# Designing a minibinder against an Acinetobacter LprI-like protein

The site on this target mixes greasy and charged chemistry. Leucine, alanine and aromatic side chains lie among acidic residues and polar loops, so a binder has to cover nonpolar surface while giving nearby polar groups a partner or access to water. The target is the lysozyme inhibitor LprI-like N-terminal domain-containing protein from Acinetobacter, and the starting design was a 68-residue minibinder that met it with two helices.

Target sequence: MTAINKLLVLGFCSLLLMNTTHADKVRCTNPNGTTFNEISTCLYEDYQYYDKQLNVVYKKKLSSLSSYKKNKLKQSELKWIKTRDRECNALVDELNYGKESHFAATECKTDMTKERIEFIKNYK

Starting binder sequence: MEIDLDPNASPDLQEAVRMYQRMYEKVDKRAKSGEGDPKKIRLLFKFLRKLKRELERRQKAEEEARRQ

Co-folded model of the target and the binder:
């Protein structure tokens, strides 16, 4: 388990300045929200955080690979993204499972992305 | 699995627990009827277990805050 998950989720919001035309990175702005919209937003922000981390890890790995391995990983990543999105979006079924099935789809993507981050880190 | 609803929890948290219960009931009904795709059903239950744990954590945090 990496320390990143705890520290980034519980990051302090320092409003030392009305600095900002730039939004600071936020993993989840309201981790204790309980309405549908608050939960939806938090799950989406959490997904975005890990999707961004995947892109960082992926680009770093590519820079360390031979041309042959680099090309193989690029092809694998494109196929994996399509698979992730297809499988997780298939969980959405408002008729049978309610609007909350969107939460399950978002969490599915986050879980697969966390696993992919580890796969990419160990790719040789 | 069921969450014991805390009657002293905030109204928003009580609604979130009821939301969990409704989704759990729908997924469980489809699982028992055999109509749902087994892989999707497993993934939906995986999500529900995570949500249950999170809601239980939030109920305990609210209870602890009330005692302080």

All structures and binding effects here are model predictions, and experiments might show something different. Each trial was made on the best design so far and compared with it.

## Trial 1: L44H

Changing L44 to histidine in the binder's second helix was predicted to improve binding. The leucine had rested against target L91 and Y97. Histidine kept both, reached target S101 and A104, and hydrogen-bonded to the backbone of L91. Binder F47 also gained contact with target L43. A flat, polar ring can both cover surface and satisfy a backbone group, and the wider contact may explain the gain. L44H was carried forward.

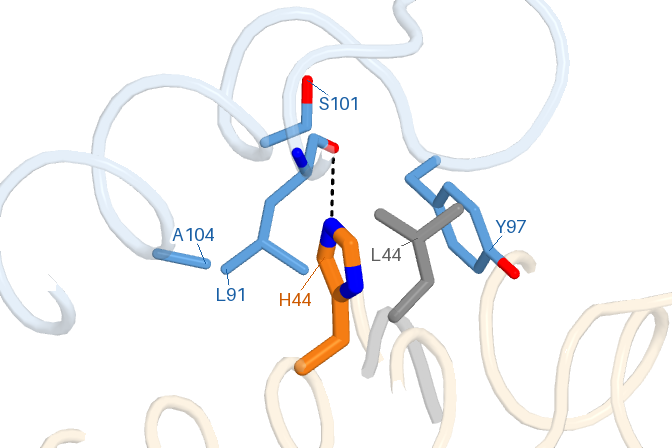
L44H beside target L91, Y97, S101 and A104, with the old side chain in gray, the new one in orange and target residues in blue. Dashes in these pictures mark polar contacts in a single prediction; the text follows the consensus of the predictions, so the two can differ.

## Trial 2: R30M

R30M, in the first helix, left predicted binding about the same. Methionine lay against target N96 and Y97 as arginine had, but lost the hydrogen bond to N96, while binder D12 gained a backbone hydrogen bond to target T34. Arginine's charged tip seemed dispensable, but the change offered no advantage and was not kept.

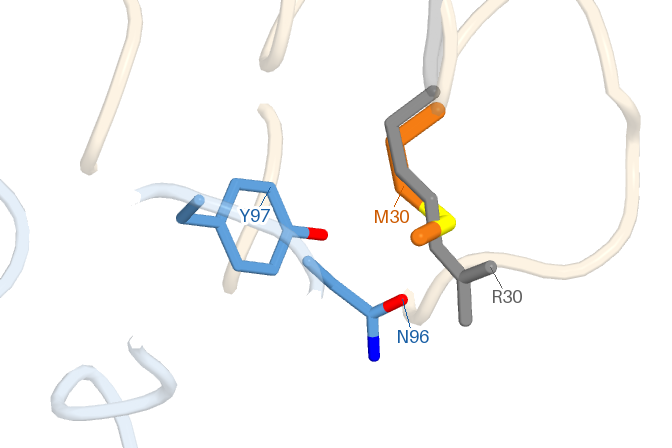
R30M with target N96 and Y97.

## Trial 3: K46Y

With K46Y in the second helix, the design was predicted to bind worse. Lysine had formed a salt bridge with target D111, which tyrosine only grazed. Taking a positive partner away from this carboxylate was the likely cost, and K46 stayed.

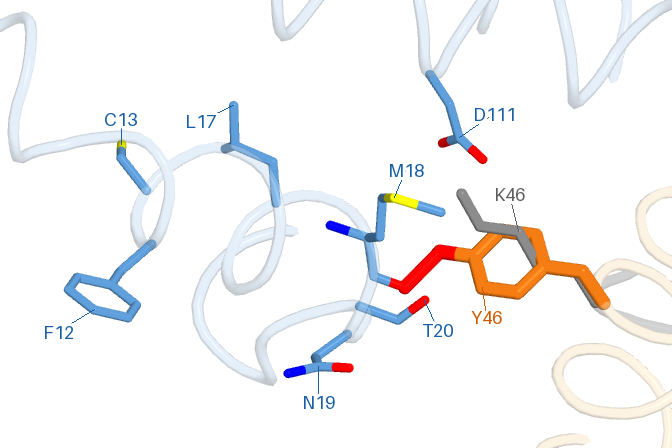
K46Y with target D111 and other nearby target residues, including L17, M18 and N19.

## Trial 4: M23F and E54D

Together, M23F and E54D were expected to enhance affinity. In the first helix, methionine had touched target E100, and phenylalanine extended that contact to S101. Position 54, in the second helix, had no lasting contact with the target as either acid. A broad, rigid ring covering more surface is a plausible explanation, although neither change was tested alone. Both were carried forward.

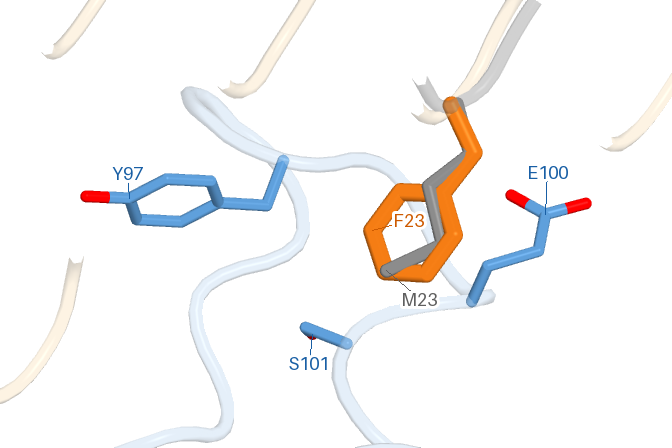
M23F with target Y97, E100 and S101.

## Trial 5: L13F and I41T

The pair L13F and I41T made the design less likely to bind, by the model. In the first helix, phenylalanine settled against target T34, which leucine had only brushed. In the second, threonine lost isoleucine's faint contact with target Y97.

The effects spread further. Binder F23 gained target Y97 and A104, and binder R30 hydrogen-bonded to Y97. However, binder D12 lost contact with target T34, binder H44 lost target S101, and binder K40 lost a hydrogen bond to the backbone of target A90. The losses may have outweighed the gains, but neither change could be singled out. Both were dropped.

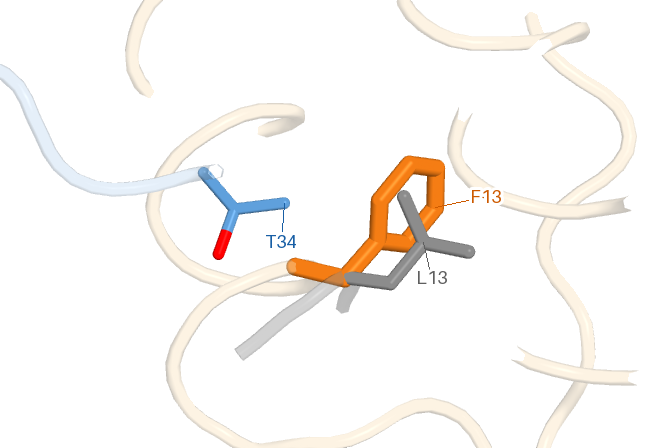
L13F with target T34.

## Trial 6: R30M

Tried on the design that now carried F23 and D54, R30M was level by the score. Here arginine simply leaned on target N96 and Y97 without a hydrogen bond, and methionine did the same. R30 remained.

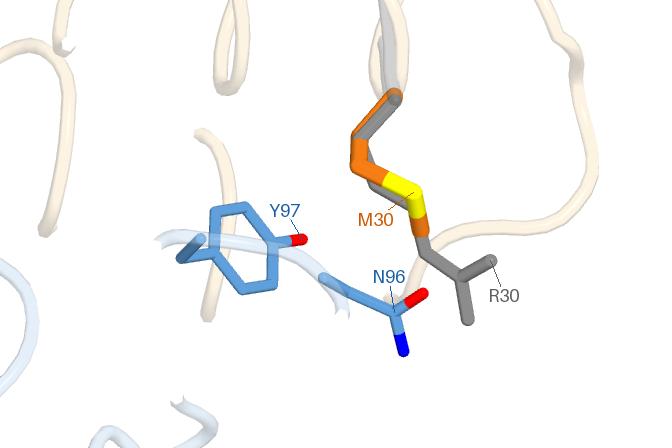
R30M near target N96 and Y97.

## Trial 7: R30K and D54E

Combining R30K with D54E was predicted to impair binding. Lysine preserved arginine's contacts with target N96 and Y97, while the restored glutamate came into marginal contact with target P31. Both changes conserved charge, and these contacts did not explain the decline. Neither was kept.

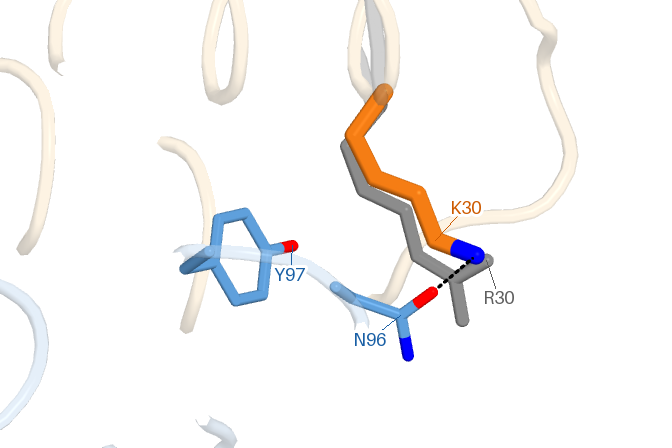
R30K with target N96 and Y97.

## Trial 8: M19T

M19T, in the first helix, was expected to reduce affinity. Methionine had spanned target E100 and F103, whereas threonine reached only E100. The shorter side chain probably left the aromatic ring less covered, and threonine is also less comfortable in a helix. M19 was retained.

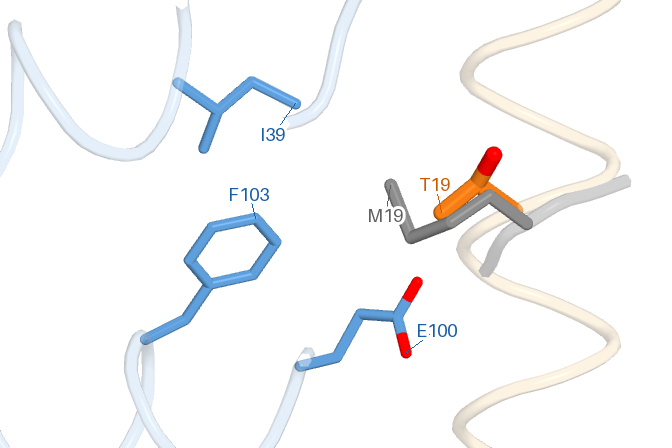
M19T with target I39, E100 and F103.

## Trial 9: V17I

Predicted affinity was essentially unchanged by V17I. Neither side chain at this first-helix position engaged the target consistently, so the extra carbon apparently had nothing there to cover. V17 stayed.

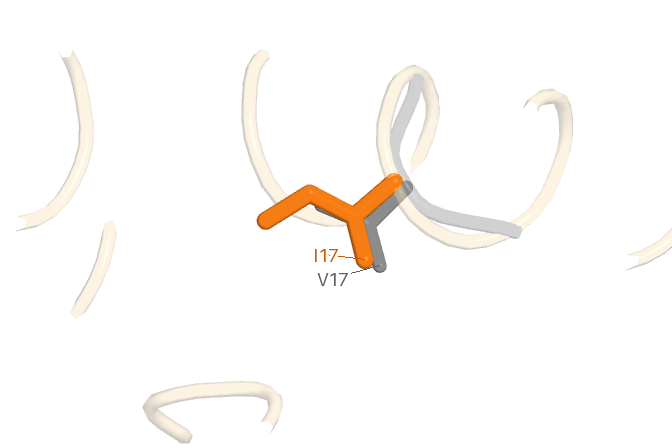
V17I, with no target residue close enough to be drawn.

## Trial 10: L51M

The design with L51M, in the second helix, was superior by the score. Leucine had made no sustained contact with the target, and methionine just reached target I39. Meanwhile, binder M19 gained contacts with target T35 and F36. The flexible side chain may have helped by letting its surroundings settle closer to this largely nonpolar patch, since its own contact was so light. L51M joined the best design so far.

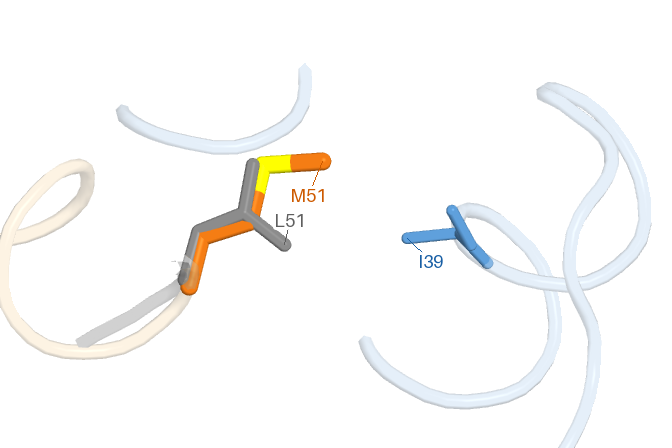
L51M with target I39.

## Trial 11: F47W

Enlarging binder F47 to tryptophan was predicted to impair binding. Both rings, projecting from the second helix, contacted target L43, F103, A104 and E107, so the contacts gave no clear reason. Tryptophan may have been too bulky for a space that phenylalanine already filled. F47 was kept.

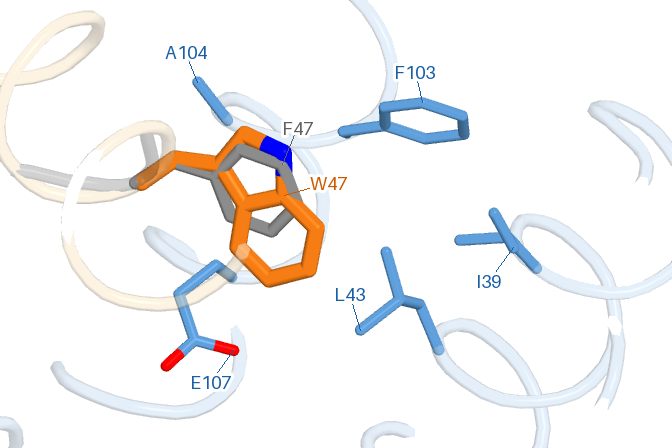
F47W with target I39, L43, F103, A104 and E107, the old binder laid onto the new pose.

## Trial 12: R58Q

R58Q, late in the second helix, made little difference to expected affinity. Arginine had hydrogen-bonded to the backbone of target P31, N32 and G33. Glutamine lost those bonds but still touched N32, and binder D12 lost contact with target T34. Hydrogen bonds to an exposed loop compete with water, which may be why these counted for little. The change was not adopted.

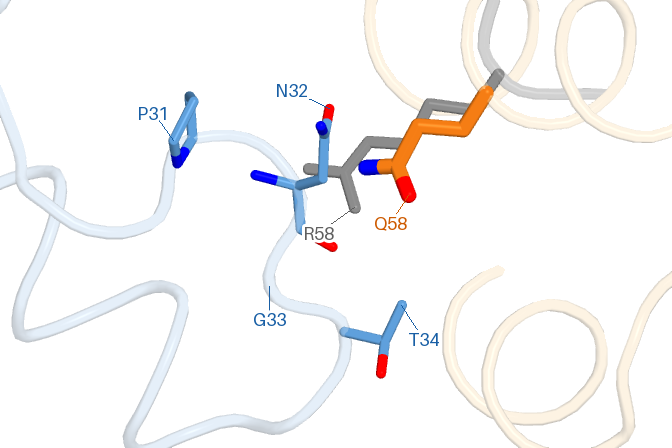
R58Q with target P31, N32, G33 and T34.

## Trial 13: R30V and H44M

With R30V and H44M together, the design was about as likely to bind as before, by the model. Valine retained target Y97 but fell short of N96. Methionine retained target L91, Y97 and S101, but lost A104 and the backbone hydrogen bond to L91. That bond was therefore not essential in this combination, though the two changes could have offset each other. Neither was carried forward.

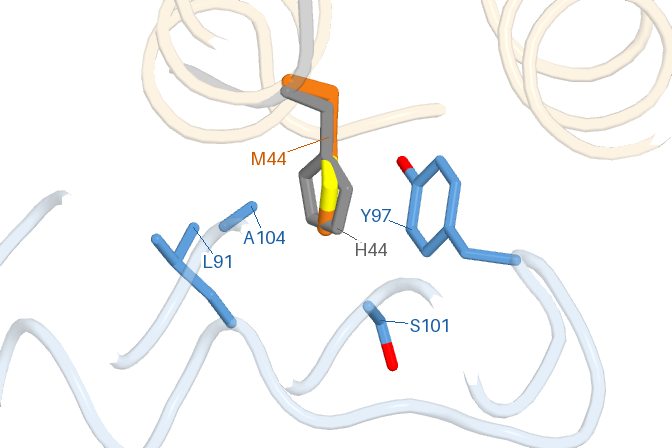
H44M with target L91, Y97, S101 and A104.

## Trial 14: R30M

On the design containing M51, R30M had no appreciable effect on predicted binding. Methionine reproduced arginine's contacts with target N96 and Y97, suggesting that the nonpolar part of the chain supplied them. R30 stayed in place.

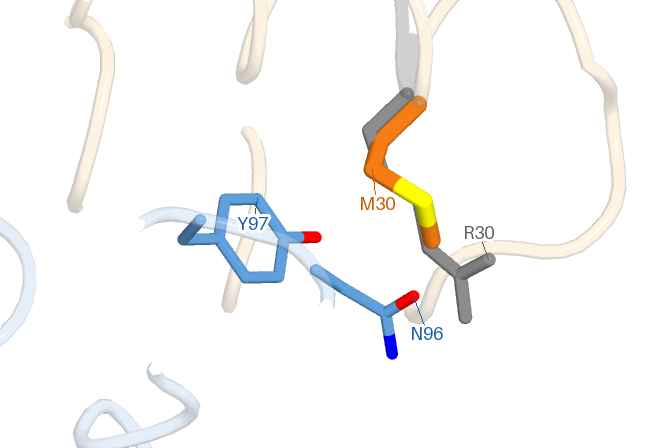
R30M beside target N96 and Y97.

## Trial 15: K26Q

K26Q, in the first helix, was predicted to bind about equally well. Glutamine lay along target Y97 as lysine had. Binder R30 gained a hydrogen bond to target N96 and binder I41 gained contact with Y97, with no net benefit. A positive charge seemed unnecessary at position 26, but the best design so far stood.

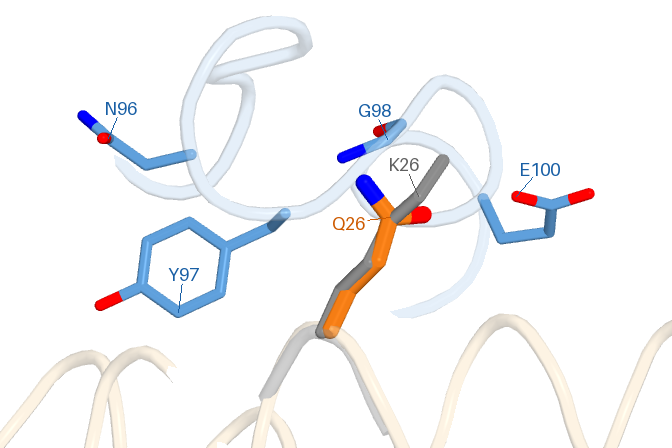
K26Q with target N96, Y97, G98 and E100.

## Trial 16: R30M and E35K

Pairing R30M with E35K left expected affinity much as it was. Methionine again touched target N96 and Y97. Position 35, in a binder loop, made no persistent contact with the target with either charge, which probably explains why the reversal was tolerated. Both changes were set aside.

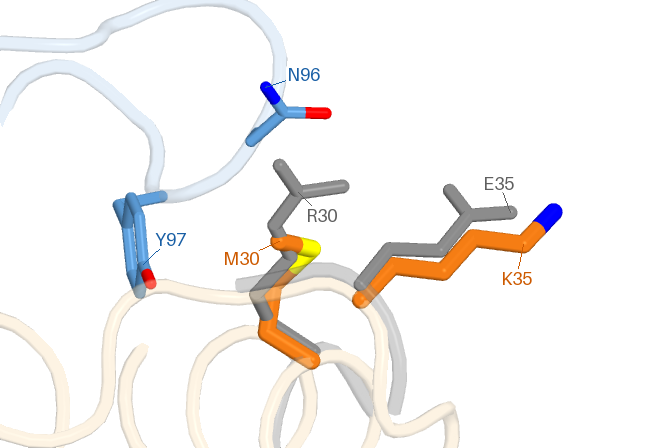
The R30M and E35K variant, shown near target N96 and Y97.

## Trial 17: F23M and L43F

The binder carrying F23M and L43F was inferior by the score. Methionine at position 23 kept target E100 but traded S101 for F103. In the second helix, phenylalanine at position 43 kept leucine's contact with target L91 and added A104, E107 and C108. Binder K39, however, lost its salt bridge with target E87. That loss, the removal of the ring at 23 or crowding at 43 could each have contributed, and broader contact did not compensate. Both changes were discarded.

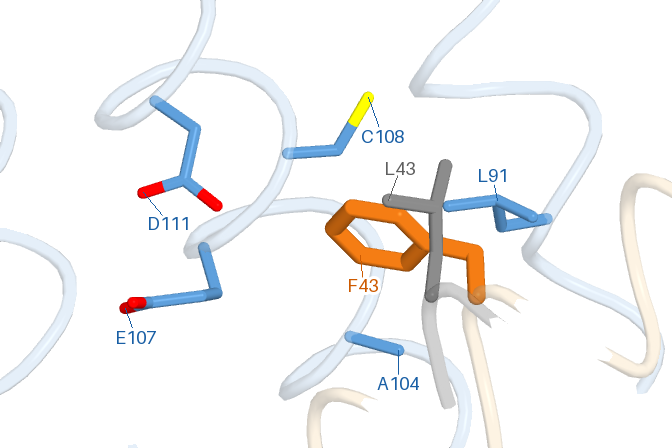
L43F with target L91, A104, E107, C108 and D111.

## The final design

The best design overall came from trial 10 and carried M23F, L44H, L51M and E54D. It was predicted to bind far better than the starting design, and its interface was modelled with confidence.

Final binder sequence: MEIDLDPNASPDLQEAVRMYQRFYEKVDKRAKSGEGDPKKIRLHFKFLRKMKRDLERRQKAEEEARRQ

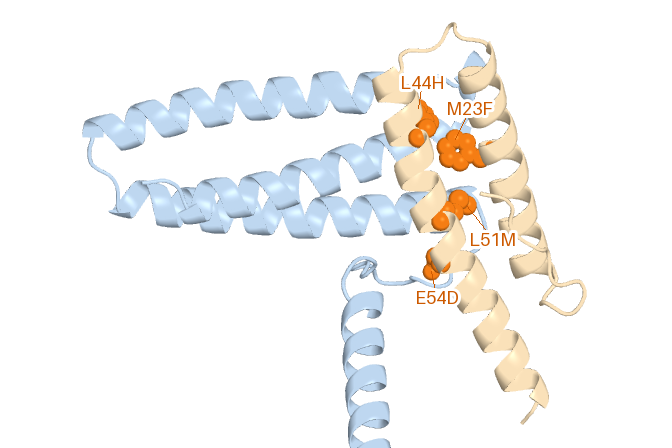
The final complex, with the target in pale blue, the binder in pale orange and side chains that differ from the start as orange spheres.

## What this target wants from a binder

The predictions favor a well-fitted, mostly nonpolar center. Binder position 19 suits a long side chain such as methionine, which reached target T35, F36, I39, E100 and F103. Position 47 suits phenylalanine against target L43, F103, A104 and E107. At 44, histidine was preferred to leucine beside target L91 and Y97, though methionine was tolerated in a paired change. Methionine was favored at 51, as was phenylalanine at 23 together with aspartate at 54.

Around this center, the predictions favor positive charges facing the target's acids. Binder K46 with target D111 has the most direct support. Binder K39, K50 and R53 also paired with target E87, E107 and D24, respectively, but were never changed. Binder positions 17, 26, 30, 35 and 58 each accepted a substitute without clear gain.

The predictions argue against shortening binder M19, enlarging F47 or removing the charge at K46. The pairs L13F with I41T, R30K with D54E, and F23M with L43F were also disfavored, so added contacts are best judged alongside what the rest of the interface gives up.